# Mutating a nanobody against Taibaiella TonB

This site on the energy transducer TonB from Taibaiella poses a problem of mixed chemistry. A helical stretch places lysine and arginine beside cysteine and leucine, while a nearby strand leads from hydrophobic residues into an acidic loop. A binder has to accommodate both charges and the nonpolar surface between them.

Target sequence, possibly one domain of the protein: MKYLILILLFGVISPGLHAQQAIVANPVASVSEKERPQYPGGDAALKRYLCLNLRYPNKAIDQKIQGEVVVSFLIDEQGHISDIAATKGIGYGCDEEAIRVVKAMPKWQAGRLNGKPVKMTYNLPVVFELQEDGPEK

Starting nanobody (VHH, 118 residues): QVKLEESGGGLVQAGGSLRLSCAASGSTSRIYFMGWFRQAPGKEREFVADINWSDGETYYADSVKGRFTIYRDNYKNTVYLQMNSLKPEDTAVYYCNALRRFSPVEYWGQGTQVTVSS

The two are predicted to dock like this:
């Protein structure tokens, strides 16, 4: 959506609009274009990576712990990951496991601002959920 | 274990359509993804499309986006791949794939041949 024409008296404009249309002749619309970082192969590949590589800690199984760990990490202009931390955890080894899986990721595609690579923080929710028959080891 | 059975492949003219089906049986609880990969002769197997079983979200390879649609049957453990505007480059064996959460095992079907003649 690039026709958010800057006669935006209100500052923030609704995200994602299909809404609508442009101005005034939009002389040269100056739109900041920000692209978020991507795992190689995109969101589908990221979700498959987590599905295959995430292990349920035995402590968490034993205590029937479920929930979401949020891992924050920095992705630099070359796609390298650093500053990995669980910013929201559930304990019982789950936080450490979520961090381990992020540390083992390949290089990402860097985020971009106006077409140029920039450092960006990514916040990844990692969900631990038990089934009746339990996870396989 | 999960067993996957594909059907619906065949020979079709360029520009035509086919619908592939994949039925899952066995230990199908907690299937997280079901989807399709393909392998053309002399090439590596490549991702085609995937559907997340829990939220219904779909994902497509760029080469098929806009032409192929993956969807699930609400009453069966079955996914479909509707393939429209087929090109000779789509000729391949198409494999169904399934993943369960917290399991390192990928489940694969035997494959179904799709041949698109020019």
């Amino acid at each position: 959506m690039k026709y958010l024409i800057l006669i935006l008296l209100f500052g923030v404009i609704s995200p994602g609009l299909h809404a609508q249309q442009a101005i005034v002749a939009n002389p040269v619309a100056s739109v900041s274009e920000k692209e978020r970082p991507q795992y190689p192969g995109g969101d589908a590949a990221l979700k498959r990576y987590l599905c295959l590589n995430l292990r349920y800690p035995n402590k968490a199984i034993d205590q029937k712990i479920q929930g979401e760990v949020v891992v924050s990490f920095l992705i630099d202009e070359q796609g390298h990951i650093s500053d990995i931390a669980a910013t929201k955890g559930i304990g019982y080894g789950c936080d450490e496991e979520a961090i381990r899986v992020v540390k083992a990721m390949p290089k990402w595609q860097a985020g971009r601002l106006n077409g140029k690579p920039v450092k960006m923080t990514y916040n990844l929710p990692v969900v631990f959920e038990l089934q009746e028959d339990g996870p396989e080891k | 274990q999960v067993k996957l059975e594909e059907s619906g492949g065949g020979l079709v003219q360029a520009g035509g359509s086919l619908r592939l089906s994949c039925a899952a049986s066995g230990s199908t609880s907690r299937i997280y993804f079901m989807g399709w990969f393909r392998q053309a002769p002399g090439k590596e197997r490549e991702f085609v499309a995937d559907i997340n079983w829990s939220d219904g979200e779909t994902y497509y390879a760029d080469s098929v986006k806009g032409r192929f649609t993956i969807y699930r049957d609400n009453y069966k453990n079955t996914v479909y791949l509707q393939m429209n505007s087929l090109k000779p480059e789509d000729t391949a064996v198409y494999y169904c794939n399934a993943l369960r959460r917290f399991s390192p095992v990928e489940y694969w079907g035997q494959g179904t041949q799709v041949t698109v003649s020019s």

All structures and binding effects here are computed, and none has been measured. Numbering runs sequentially along each chain, without an antibody scheme. Each variant is built on the running best and compared with it.

## S103N

The binder's Ser103, in CDR3, hydrogen bonds to the target's Glu136. With S103N, predicted affinity decreases, and no reliable pose emerges. Asparagine can also donate hydrogen bonds, so its extra bulk may be the difficulty.

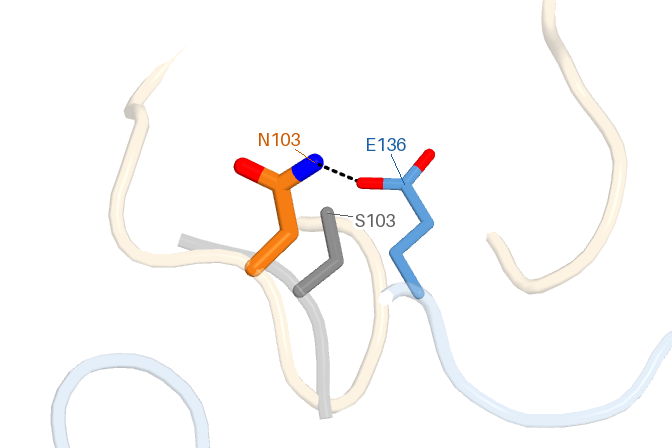
S103N near target Glu136, with the old side chain gray, the new one orange and target residues blue. Here and below, any dashes link polar atoms that lie close in one sampled model; the description keeps to bonds found in a majority of the models.

## Y32M and F33E

In CDR1, Tyr32 rests on the target's Cys51, and Phe33 lies against its Lys47 and Arg48. Together, Y32M and F33E make the modelled interaction much weaker. The binder's placement becomes uncertain despite adding an acid near basic residues, and neither mutation can be blamed alone.

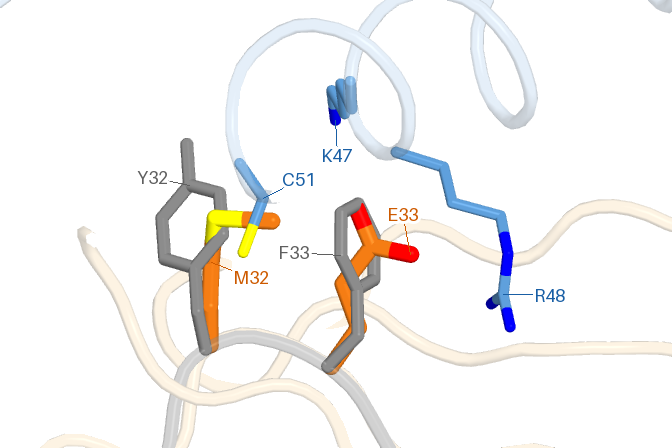
Y32M and F33E with target Lys47, Arg48 and Cys51.

## F102Q and P104L

CDR3's Phe102 packs against the target's Leu54, Tyr56 and Phe128, while Pro104 grazes its Leu52. The combination of F102Q and P104L is strongly disfavored by the calculation and yields no dependable complex. A polar amide probably suits that hydrophobic cluster poorly, though losing the proline may contribute.

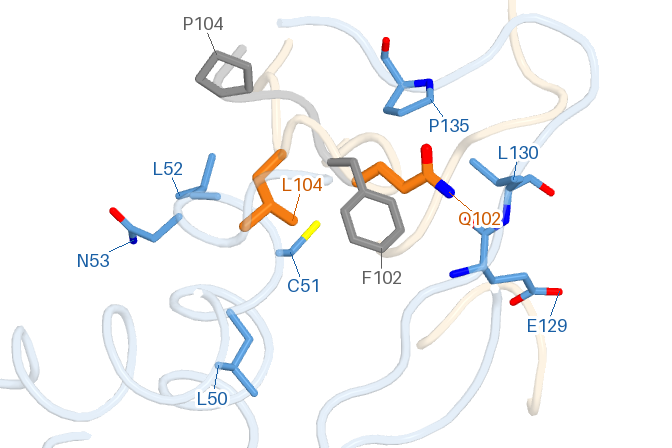
F102Q and P104L overlaid on the earlier pose, with target residues including Cys51, Leu52 and Leu130.

## F102R

F102R replaces the same ring, bedded against target Leu54, Tyr56 and Phe128, with a long cation. Computed binding goes down sharply. The pose is unresolved, plausibly because these nonpolar neighbors cannot compensate for burying a charge.

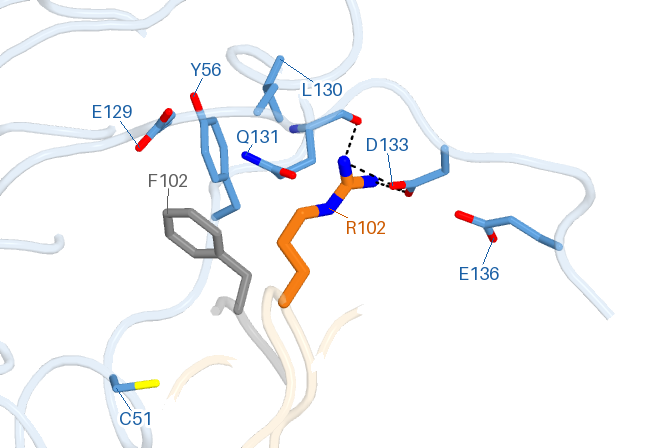
F102R with target residues including Cys51, Tyr56 and Glu129.

## F102L

F102L offers that target cluster a smaller, aliphatic side chain in place of Phe102. This is predicted to impair binding severely, again without a trustworthy pose. Hydrophobicity alone seems insufficient, suggesting that the ring's size and flat shape matter.

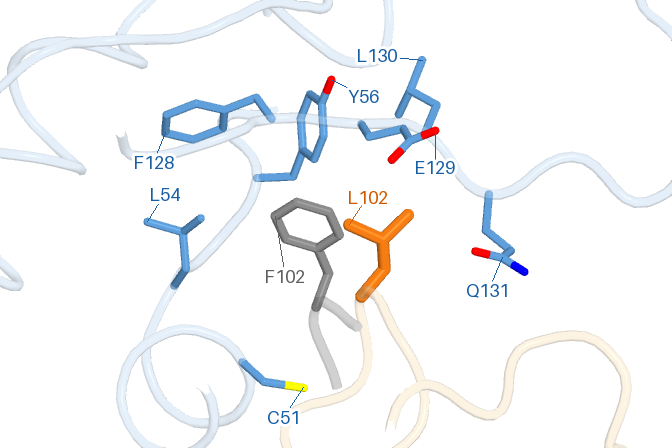
F102L with target residues including Leu54, Tyr56 and Phe128.

## R100L and P104G

The binder's Arg100 forms a salt bridge with target Glu136, and Pro104 sits at the edge of target Leu52. With R100L and P104G, predicted affinity falls steeply and no clear binding mode remains. The lost charge, a floppier CDR3, or both could be responsible.

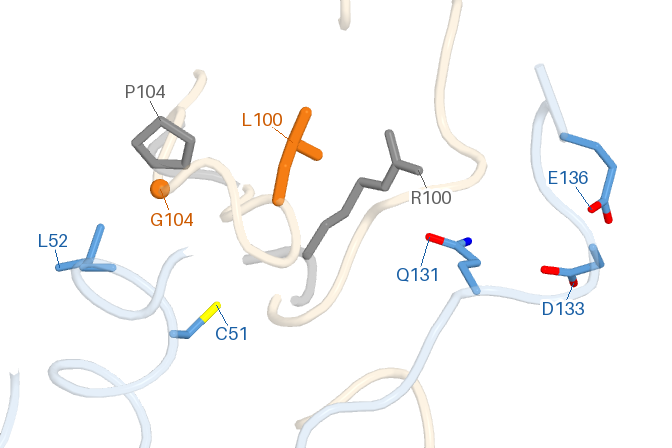
R100L and P104G with target residues including Leu52 and Glu136.

## F33L

F33L shrinks the CDR1 side chain that lies against target Lys47 and Arg48. The modelled interaction gets much stronger, and this variant becomes the running best.

Leu33 only brushes target Arg48 and Cys51, and the binder's Asp50 loses its salt bridge to Arg48. However, Phe102 gains a backbone-to-backbone hydrogen bond with Cys51. Removing bulk may let CDR3 settle more closely against the helix.

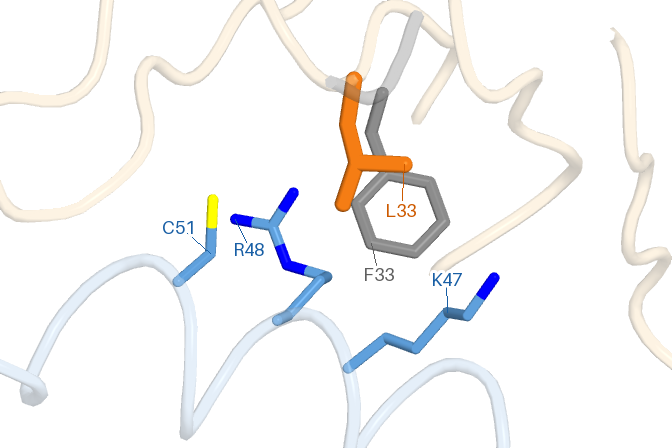
F33L with target Lys47, Arg48 and Cys51.

## P104K

P104K puts a flexible cation where Pro104 skims target Leu52. Computed binding drops substantially. Lys104 lies against the target's Arg55, bringing like charges together, while Arg101 and Phe102 lose their hydrogen bonds to the backbone of target Val127 and Cys51, respectively. Repulsion and lost rigidity may both disturb the loop.

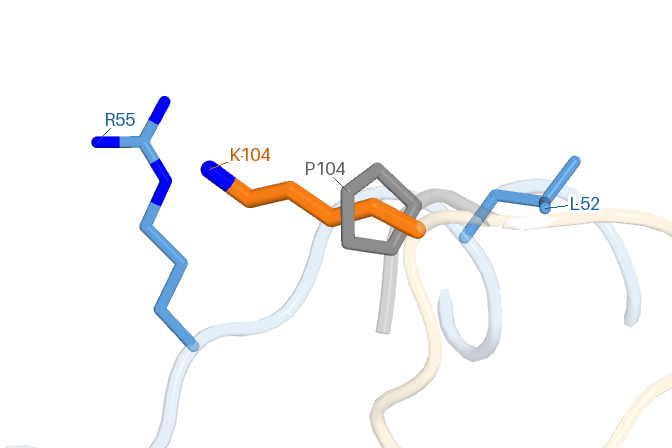
P104K with target Leu52 and Arg55.

## R30Y

In the running best, CDR1's Arg30 touches target Asp133. R30Y leaves predicted affinity essentially unchanged and is not carried forward. Tyr30 packs against target Gln131 and Asp133 and hydrogen bonds to the latter, apparently an even exchange for the arginine.

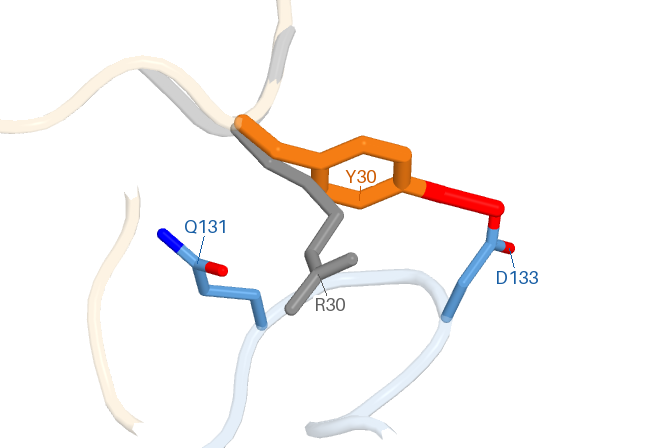
R30Y with target Gln131 and Asp133, the old binder overlaid on the new pose.

## Y32I

Y32I swaps the binder's ring on target Cys51 for a branched aliphatic group. The calculation strongly disfavors it and cannot place the binder with confidence. Tyrosine may cover the cysteine, or support the neighboring loops, in a way isoleucine cannot.

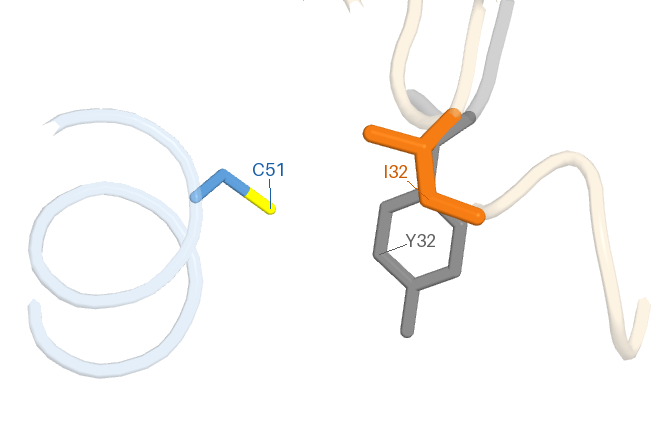
Y32I with target Cys51.

## N52I

CDR2's Asn52 makes only glancing contact with target Lys47. N52I is predicted to improve binding and joins F33L in the running best.

Ile52 hardly touches Lys47 either, so the effect is probably indirect. The binder's Asp50 regains its salt bridge to target Arg48 as Glu106 loses its own, and Ser103 gains a backbone-to-backbone hydrogen bond with target Cys51.

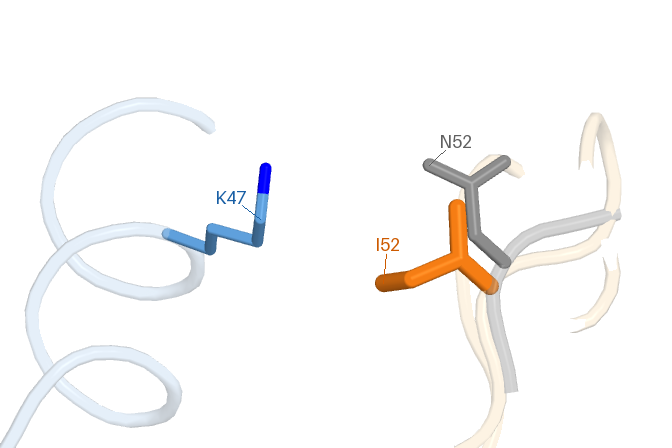
N52I with target Lys47.

## R30S and P104G

The binder's Arg30 now rests on target Gln131, and Pro104 still grazes target Leu52. R30S with P104G makes the modelled interaction far weaker.

Ser30 has no lasting contact, while Gly104 stays marginally in touch with Leu52. Ser103 loses its backbone bond to target Cys51, and the binder's Tyr59 leaves target Asp43. A looser CDR3 would fit this result, but the mutations are not tested separately.

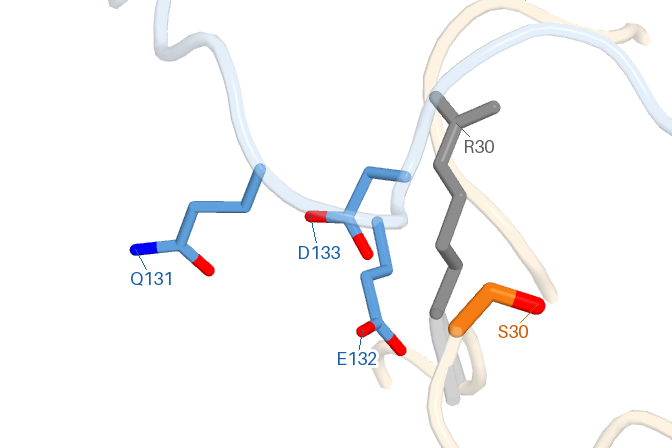
R30S with target Gln131, Glu132 and Asp133.

## N97E and L99V

In CDR3, Asn97 hydrogen bonds to target Arg48, and Leu99 packs against target Arg48, Cys51 and Leu52. Predicted affinity decreases greatly with N97E and L99V, and no convincing pose is found. Glutamate may crowd the acids already near Arg48, or valine may be too short to reach the helix.

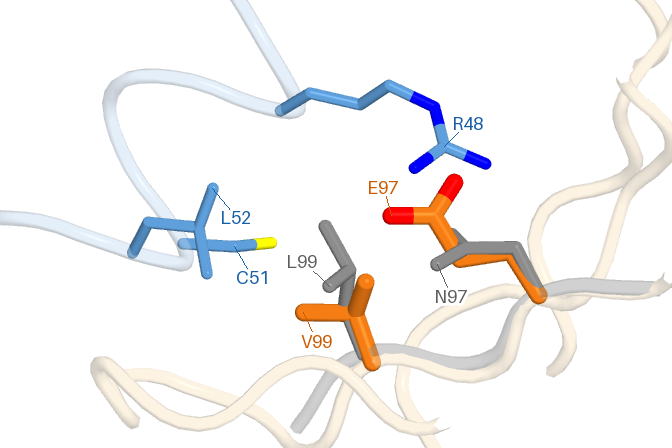
N97E and L99V overlaid on the earlier pose, with target Arg48, Cys51 and Leu52.

## T28I and E57S

CDR1's Thr28 has no persistent target contact, and CDR2's Glu57 by now scarcely reaches target Lys47. With T28I and E57S, computed binding goes up, and both enter the running best.

The pose shifts. Ile28 packs on target Pro135 and Glu136, the binder's Ile31 reaches Pro135, and its Trp53 meets Gly134 and Pro135. Ser57 makes no stable contact. Arg30 leaves target Gln131, Leu33 no longer packs on target Arg48, and Asp50 loses its salt bridge. Nonpolar packing around the proline plausibly outweighs these losses, though neither mutation can take sole credit.

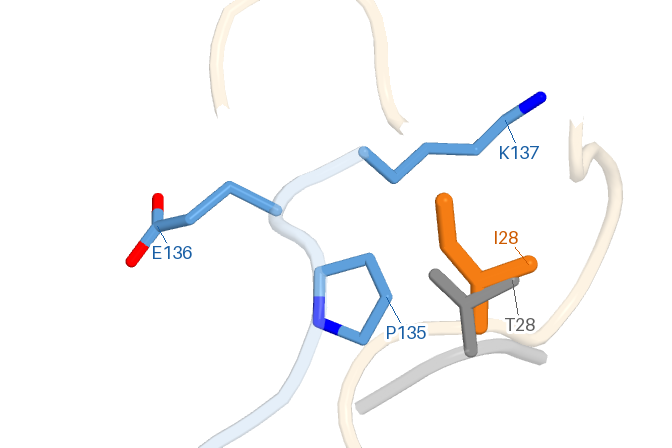
T28I with target Pro135, Glu136 and Lys137.

## L99T

In this pose, the binder's Leu99 contacts target Arg48 and Leu52. L99T is disfavored by the calculation. Thr99 keeps only Leu52, while Arg101 loses its packing and salt bridge with target Glu132, and Ser103 its backbone bond to target Cys51. Leucine's longer nonpolar reach probably helps seat CDR3.

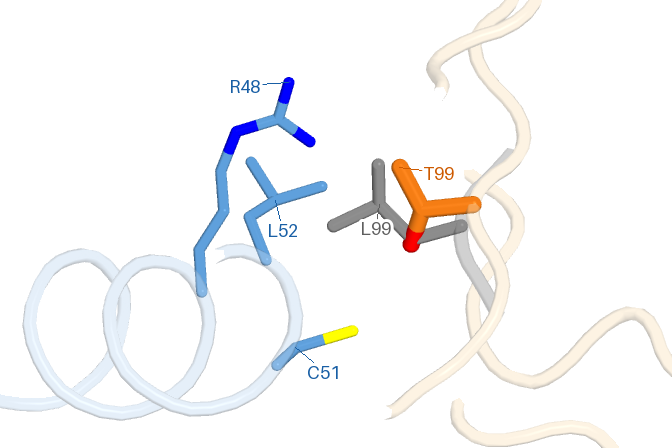
L99T with target Arg48, Cys51 and Leu52.

## E106F

CDR3's Glu106, once more salt-bridged to target Arg48, also packs on target Leu52. E106F is predicted to impair binding heavily, leaving the pose in doubt. A ring could pack against leucine but cannot balance the arginine's charge, which may explain the loss.

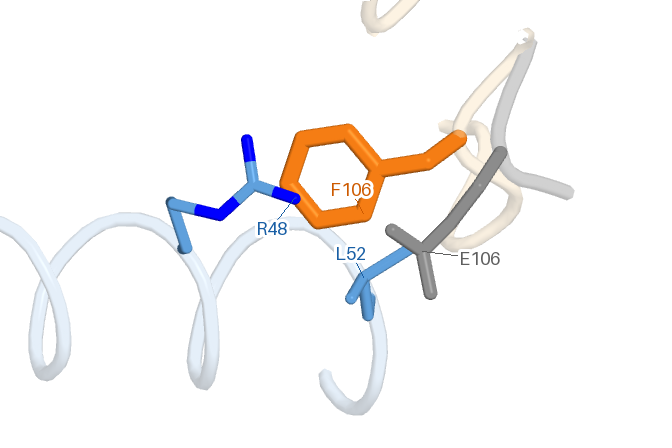
E106F overlaid on the earlier pose, with target Arg48 and Leu52.

## N97W

N97W substitutes a large indole for the binder's amide that hydrogen bonds to target Arg48. The modelled interaction weakens dramatically, with no credible complex. Tryptophan lacks the amide's accepting oxygen and is probably too big for this spot.

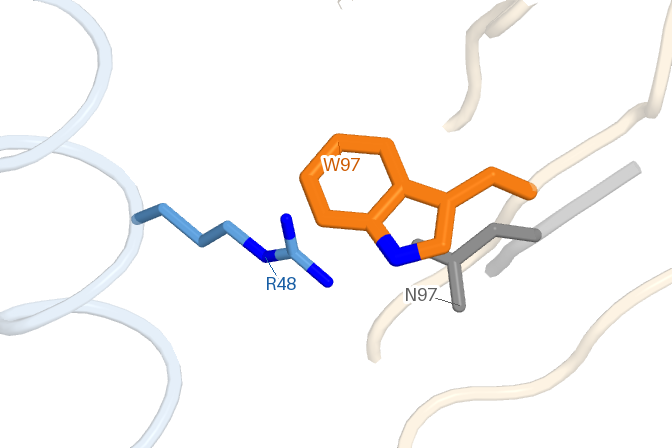
N97W with target Arg48.

## D50Q

The binder's Asp50, in CDR2, now only just touches target Arg48. With D50Q, predicted affinity decreases. Gln50 packs on target Ala44 and Arg48 and hydrogen bonds to the Ala44 backbone, but Ile28 and Ile31 lose their hold on the target's Pro135 region. The longer side chain may tilt the binder, trading distant packing for local contacts.

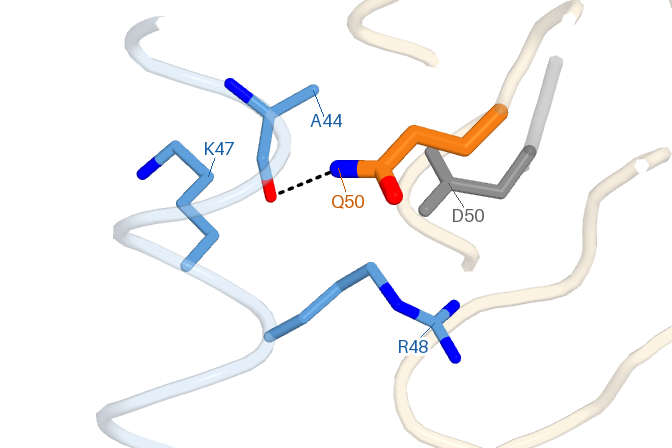
D50Q with target Ala44, Lys47 and Arg48.

## The resulting design

The overall best carries T28I, F33L, N52I and E57S. Its interface is confidently modelled, and its predicted binding is far stronger than that of the starting nanobody.

Final sequence: QVKLEESGGGLVQAGGSLRLSCAASGSISRIYLMGWFRQAPGKEREFVADIIWSDGSTYYADSVKGRFTIYRDNYKNTVYLQMNSLKPEDTAVYYCNALRRFSPVEYWGQGTQVTVSS

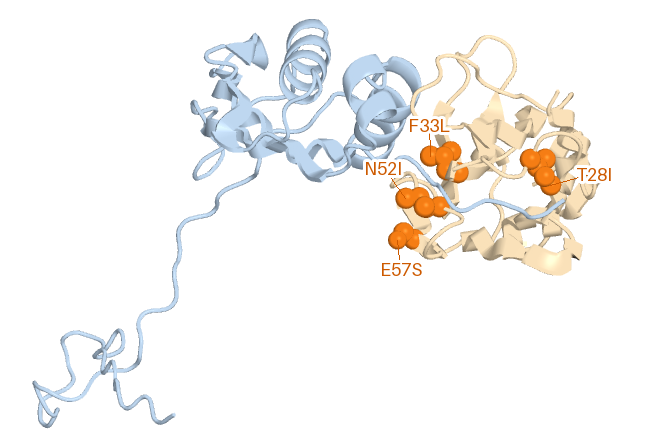
The final complex, with the target pale blue, the binder pale orange and side chains that differ from the start as orange spheres.

## What this target wants from a binder

The predictions favor an interface built around CDR3. Phe102 supplies an aromatic ring for the target's Leu54, Tyr56 and Phe128, and the backbones of Phe102 and Ser103 bond to target Cys51, which Tyr32 also covers. Target Arg48 is best served by a compact hydrogen-bond acceptor at binder position 97, a leucine at 99 and an acid at 106. The binder's Arg101, never mutated here, pairs with target Glu129 and Glu132.

Around that core, the calculation prefers leucine to phenylalanine at binder position 33 and isoleucine to asparagine at 52. It also appears to reward nonpolar packing on target Pro135 by Ile28, Ile31 and Trp53. Position 30 accepts arginine or tyrosine.

The predictions argue against trading the rings at binder positions 32 and 102 for aliphatic groups, enlarging 97 or 103, and placing a positive charge near target Arg55. Every variant lacking Pro104 fares much worse, although most carry a second mutation. Extra local contacts, as with Gln50, are not expected to help when they cost packing elsewhere.